# Tuning a nanobody against VapC

The target is VapC, a bacterial ribonuclease. Its site combines helices with a loop, presenting nonpolar patches beside charged side chains.

Target sequence: MTDIYAESSAVLRWLLGAPNADQIEELLASAARITTSAITSPEVGRTLRRLVATQALSPEARDRAWVRFKSAIAHWTVYAVTDEVLARVSEVFPGEPLRTVDAIHLATAAQYGAEIGVPLVVSTDDRVKRNALGLGLLVSDSL

Starting nanobody: QVQLVESGGGLVQPGRSLRLSCAASGYNVEDLRNAWYRQAPGKQRELVASIGPYGVAYYADSVKGRFTISRDNGKNTVYLQMNSLKPEDTAVYYCNVRNDRYWGQGTQVTVSS

The predicted pose of the binder on its target:
């Protein structure tokens, strides 16, 4: 069983029932440990608020989705966005360009890999996946 | 026991519309991801649209802007509104829940002059 780093794109697709949600759930269920960044919660929260504002999600459904997310993440290992992570975020990545939040995920996953062991990065974002490979991390297939 | 019954298929001219219905029993449509797939002769079954438990919809690129998935929780029914139909949309359309577990019998949609 492999440690997983759950990146926000995959978390959201799992939460909201995207077509690949079942694949993501299987990966999460098979993990020895599920890890993520503290930035994941605000990313999920902001995305849910945007979906309500654009009428893709009702306020009541948003509340239920948030409760489900909070219940799941309570069983995950959540890493702080430390000064060390933030310093790494400002440096070059193998597959530029990157958004700041994507760089936080990659820096966090790489630090976990160096200190604990190389995780499987579970993401549906091509820039995140490309950079994870370039950093020597494992990456989920076919997401 | 889960059962899915599709209806609303037929023969239509290009540019016209059809609405497919999937009457579900054995589960509540708001609790699970529901999907429409289609299969053209000689092709693999492909995802057309899905709707997650919180109502967020996803579409294949070939149908974005033309097709709309929706549901009526009170009638326990999932819909596919198909506008601006093209000959390439000709297929048997299947309602699905739980990926490869539960399928309806399918409804034929034929788009031809």

Numbering is sequential along each chain. All structures and outcomes here are model predictions, untested by experiment.

Initially, binder R33 (CDR1), L47 (framework) and Y58 (CDR2) rest against the target's G17–P19 loop. Binder Y54 (CDR2) lies against target A61, R64, A65 and R68, while N99 (CDR3) hydrogen-bonds to target D22. Every mutation is made in the binder, and each variant is compared with the reference, the best design so far.

## Variant 1

Problem: Is P53A+N99Y worth pursuing for binding?

Solution: No, predicted binding is far worse, with no reliable pose. In the reference, P53 (CDR2) grazes target L16, G17 and R64, and N99 bonds to target D22. Alanine may loosen the loop, or tyrosine may disturb that bond; this pair cannot separate the two.

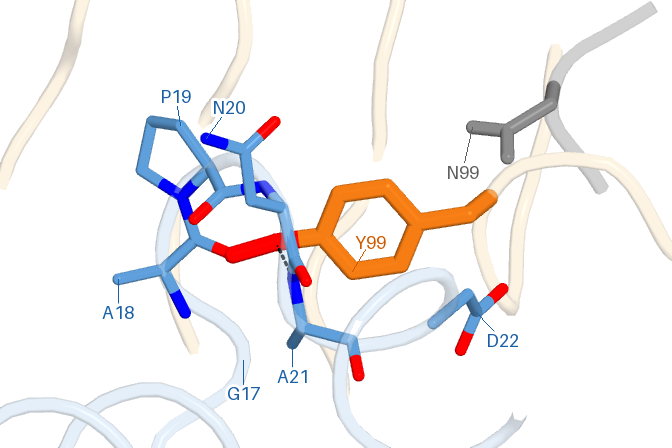
N99Y near target P19 and D22, with the old side chain gray, the new one orange and target residues blue. The close-ups each come from a single predicted structure, whose polar contacts are dashed; the description keeps to bonds found in a majority of the models.

## Variant 2

Problem: Does S50V+P53D+Y58L improve affinity?

Solution: No, predicted affinity drops sharply, and the binder's placement becomes uncertain. S50 and P53 only brush the target, whereas Y58 lies against target A18 and P19. Losing that ring is one plausible cause among three CDR2 changes.

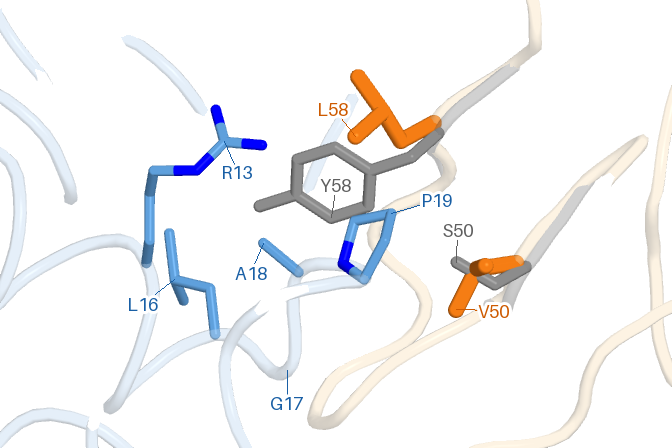
Y58L and S50V overlaid on the reference pose, near target G17, A18 and P19.

## Variant 3

Problem: Does R33F hurt binding?

Solution: Yes, the model predicts severe harm and finds no convincing pose. Arginine lies along target G17 and P19. A rigid, uncharged ring probably fits this space poorly and cannot complement the nearby acidic target D22.

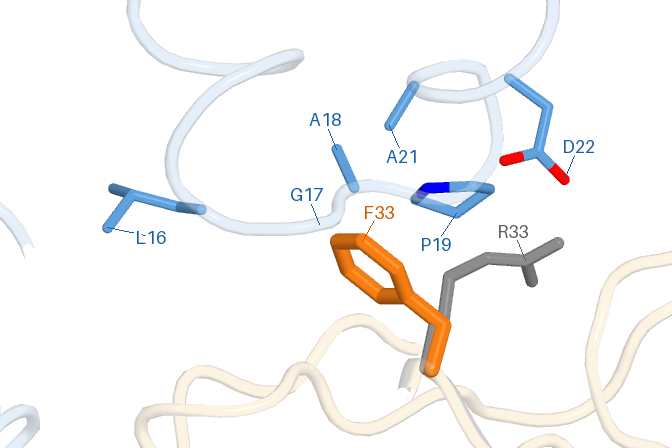
R33F overlaid on the reference pose, near target G17, P19 and D22.

## Variant 4

Problem: Before R33K goes on the order sheet, does it hurt binding?

Solution: No, it is predicted to help, and this variant becomes the reference. Lysine keeps arginine's contacts with target G17 and P19, adding a hydrogen bond to the P19 backbone and a salt bridge with D22. Both residues are positive, so the advantage seems to lie in where the shorter lysine places its charge.

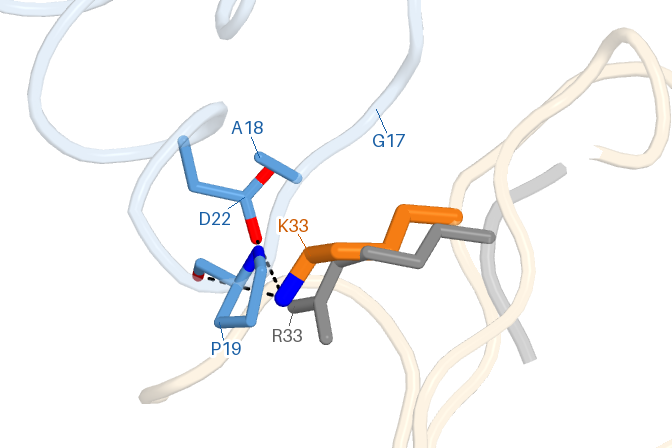
R33K beside target G17, P19 and D22.

## Variant 5

Problem: Would S50A+Y54F outcompete the reference?

Solution: Yes, the prediction suggests it would, and both mutations carry forward. S50 skims target G17, A18 and P19; alanine skims only P19. F54 meets target L15, R64, A65 and R68, just as tyrosine does. Shedding hydroxyls may make burial cheaper, but the contacts do not explain the gain or assign it to either mutation.

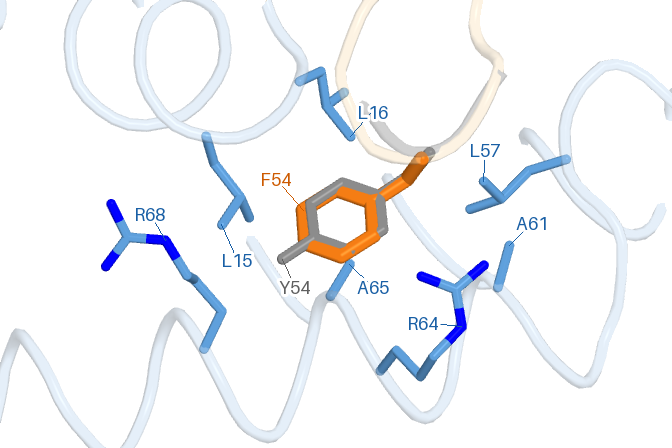
Y54F among target L15, R64, A65 and R68.

## Variant 6

Problem: Is P53R worth pursuing?

Solution: No, modelled binding is much weaker. Proline lightly touches target L15, L16, G17 and R64; arginine instead presses against target R68, bringing positive charges together. Binder F54 gains contact with target L16 and A61, but N99 loses its backbone bond to target D22. Repulsion and lost loop rigidity may both contribute.

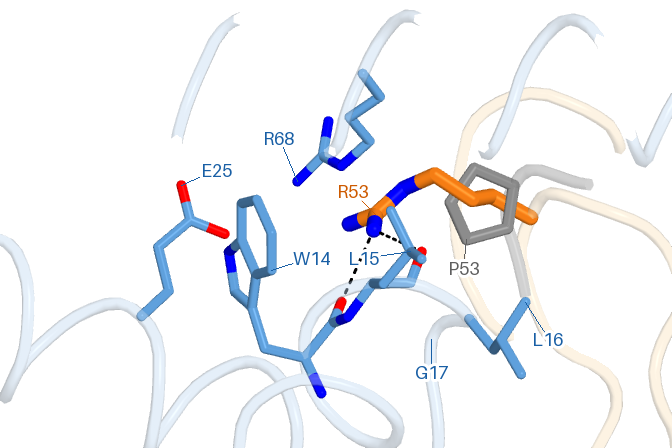
P53R near target L15, L16, G17 and R68.

## Variant 7

Problem: Does Y58V improve affinity?

Solution: No, computed affinity falls steeply, and no dependable pose emerges. Tyrosine covers target A18 and P19, and aromatic rings stack well against proline. Valine is nonpolar but probably too short to replace that surface.

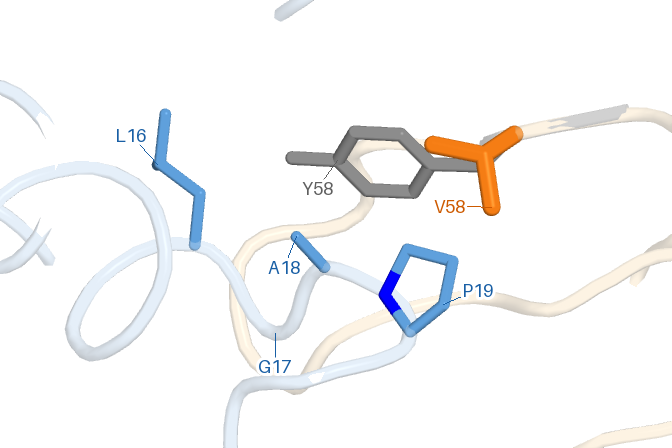
Y58V overlaid on the reference pose, near target A18 and P19.

## Variant 8

Problem: Does D31E+N99Q hurt binding?

Solution: No, predicted binding is essentially unchanged, so the reference stays. Position 31 (CDR1) has no lasting target contact either way. Q99 loses asparagine's packing against target D22 but keeps the backbone hydrogen bond, which needs no particular side chain. Binder D100 approaches the similarly negative target E26 without evident net cost.

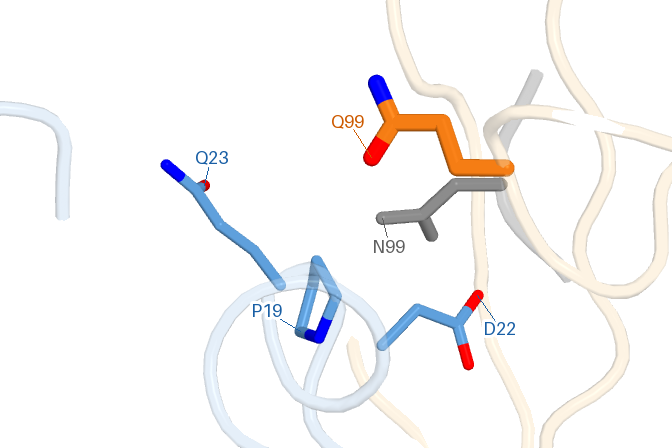
N99Q beside target P19, D22 and Q23.

## Variant 9

Problem: Before I51L+P53G+N99D is ordered, does it hurt binding?

Solution: Yes, predicted binding suffers badly. Position 51 (CDR2) stays clear of the target. G53 trades proline's light contacts for a backbone-to-backbone bond with target L16, and binder F54 gains target L16 and A61. However, D99 replaces the bond to target D22 with a like-charge encounter, and binder K33 loses its packing and hydrogen bond to target P19. Repulsion and a looser CDR2 are both plausible causes.

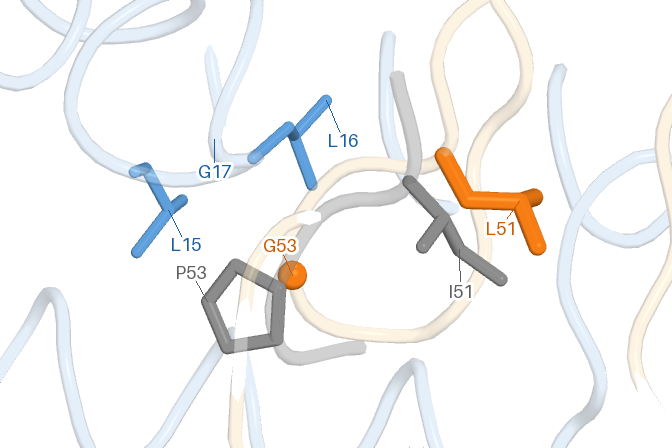
P53G and I51L, with target L15, L16 and G17.

## Variant 10

Problem: Would D31E outcompete the reference?

Solution: Plausibly not; they look evenly matched in the model, and the reference stands. Neither acid makes sustained target contact, which likely explains why the extra length matters little.

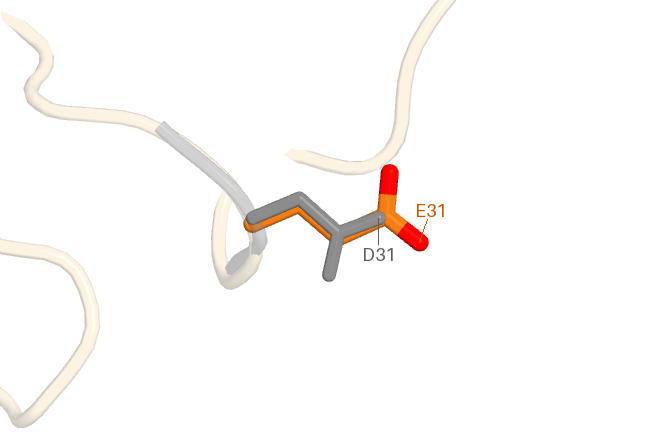
D31E, with no target residue close enough to draw.

## Variant 11

Problem: Is F54I+N99S worth pursuing?

Solution: No, predicted binding is far poorer, without a trustworthy pose. In the reference, F54 spreads across target L15, R64, A65 and R68, a surface that branched isoleucine may cover poorly. Serine could still offer position 99's backbone bond to target D22, so suspicion falls on F54I, though it is not tested alone.

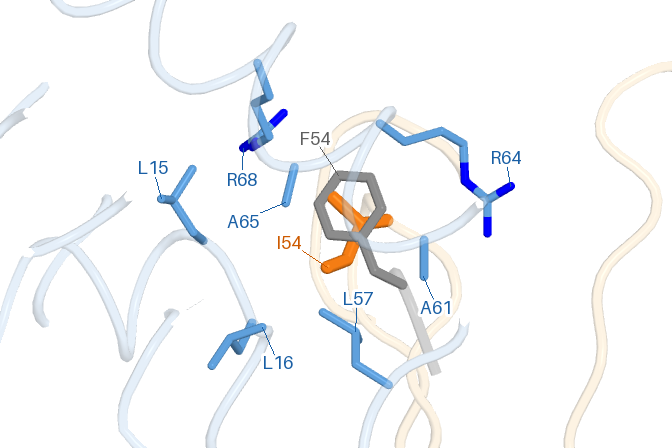
F54I near target L15, R64, A65 and R68.

## Variant 12

Problem: Does N99Y improve affinity?

Solution: No, predicted affinity holds steady, and asparagine stays. Tyrosine gives up the packing against target D22 but preserves the backbone bond. This tolerance points toward P53A as the trouble in variant 1, although the reference has since changed.

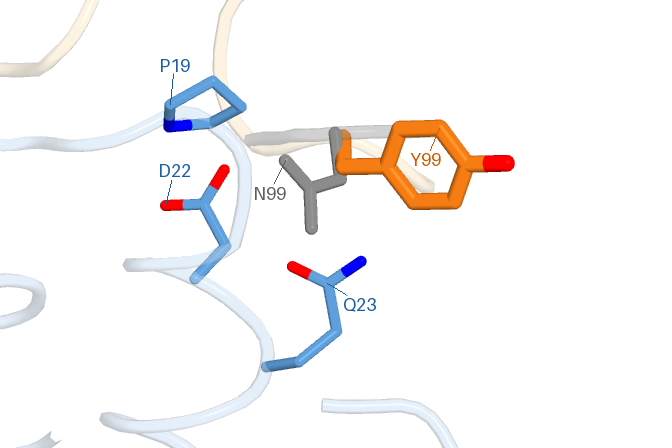
N99Y beside target P19, D22 and Q23.

## Variant 13

Problem: Does F54E+Y58R+N99Y hurt binding?

Solution: Yes, the predicted loss is large, and the pose is unresolved. N99Y alone is neutral, implicating the CDR2 changes. These replace the rings lying on the target's R64–R68 stretch and A18–P19 loop with charged side chains. Glutamate might seem suited to those arginines, but any attraction fails to rescue this combination.

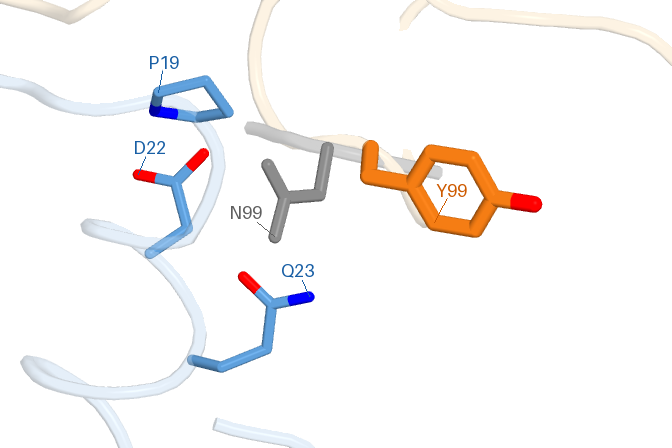
N99Y overlaid on the reference pose, near target P19, D22 and Q23.

## Variant 14

Problem: Before D31E+L32I+Y58W is ordered, does it hurt binding?

Solution: No, predicted binding improves, and all three mutations enter the reference. CDR1 positions 31 and 32 have no persistent target contact before or after. W58 retains tyrosine's contacts with target A18 and P19 and extends to R13 and G17. The broader ring is the likeliest explanation, though an indirect effect of L32I remains possible.

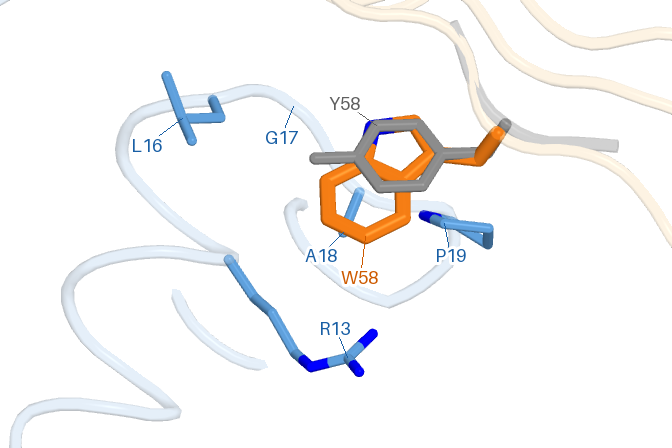
Y58W against target R13, G17, A18 and P19.

## Variant 15

Problem: Would R98K+N99Q outcompete the reference?

Solution: Plausibly not; their predicted binding is comparable, so the reference is retained. R98 (CDR3) bonds through its backbone to target D22, whereas lysine only grazes target D22 and E25. Q99 loses packing against D22, keeps its backbone bond and adds a hydrogen bond to target Q23. These gains and losses may cancel.

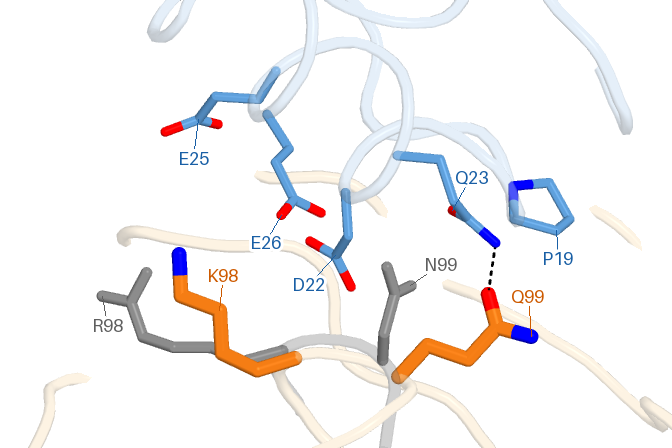
N99Q and R98K near target D22, Q23 and E25.

## Variant 16

Problem: Is W58I+N99Y worth pursuing?

Solution: No, predicted binding is drastically weaker, with no settled pose. The variant removes the ring spanning target R13, G17, A18 and P19, and changes the residue bonded to target D22. Since N99Y is tolerated in variant 12, W58I is the probable cause, echoing Y58V.

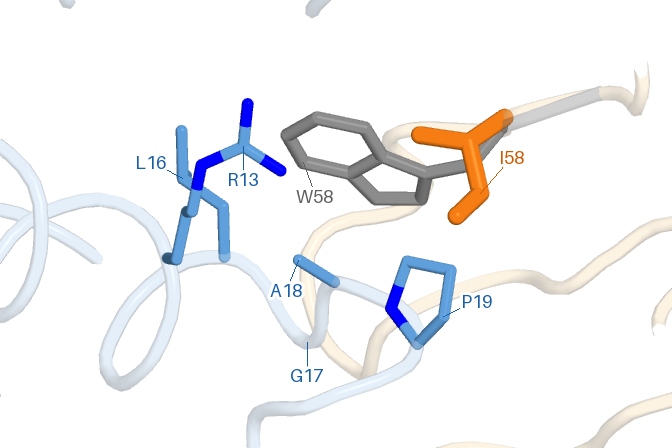
W58I overlaid on the reference pose, near target R13, G17, A18 and P19.

## What the target asks of a binder

The best design is variant 14, carrying D31E+L32I+R33K+S50A+Y54F+Y58W relative to the start. Its predicted binding is far better than the starting nanobody's, and its interface is modelled with confidence.

Final sequence: QVQLVESGGGLVQPGRSLRLSCAASGYNVEEIKNAWYRQAPGKQRELVAAIGPFGVAWYADSVKGRFTISRDNGKNTVYLQMNSLKPEDTAVYYCNVRNDRYWGQGTQVTVSS

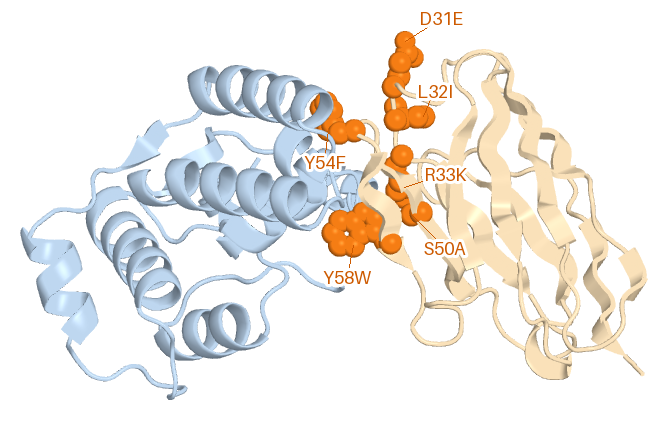
The final complex, with the target pale blue, the binder pale orange and side chains differing from the start as orange spheres.

The predictions favor lysine at binder position 33, bridging the target's P19 backbone and D22. They favor a broad aromatic at 58, tryptophan in the best design, covering target R13 and G17–P19 while binder L47 also meets P19. A second ring, phenylalanine at 54, lies on target R64, A65 and R68. Binder positions 98 and 99 hold target D22 through their backbones, and 99 accepts asparagine, glutamine or tyrosine.

The predictions argue against phenylalanine at 33, losing the ring at 58, and replacing P53, especially with arginine near target R68. Nonaromatic residues at 54 and aspartate at 99, next to target D22, also look best avoided, though that evidence comes only from combined mutations.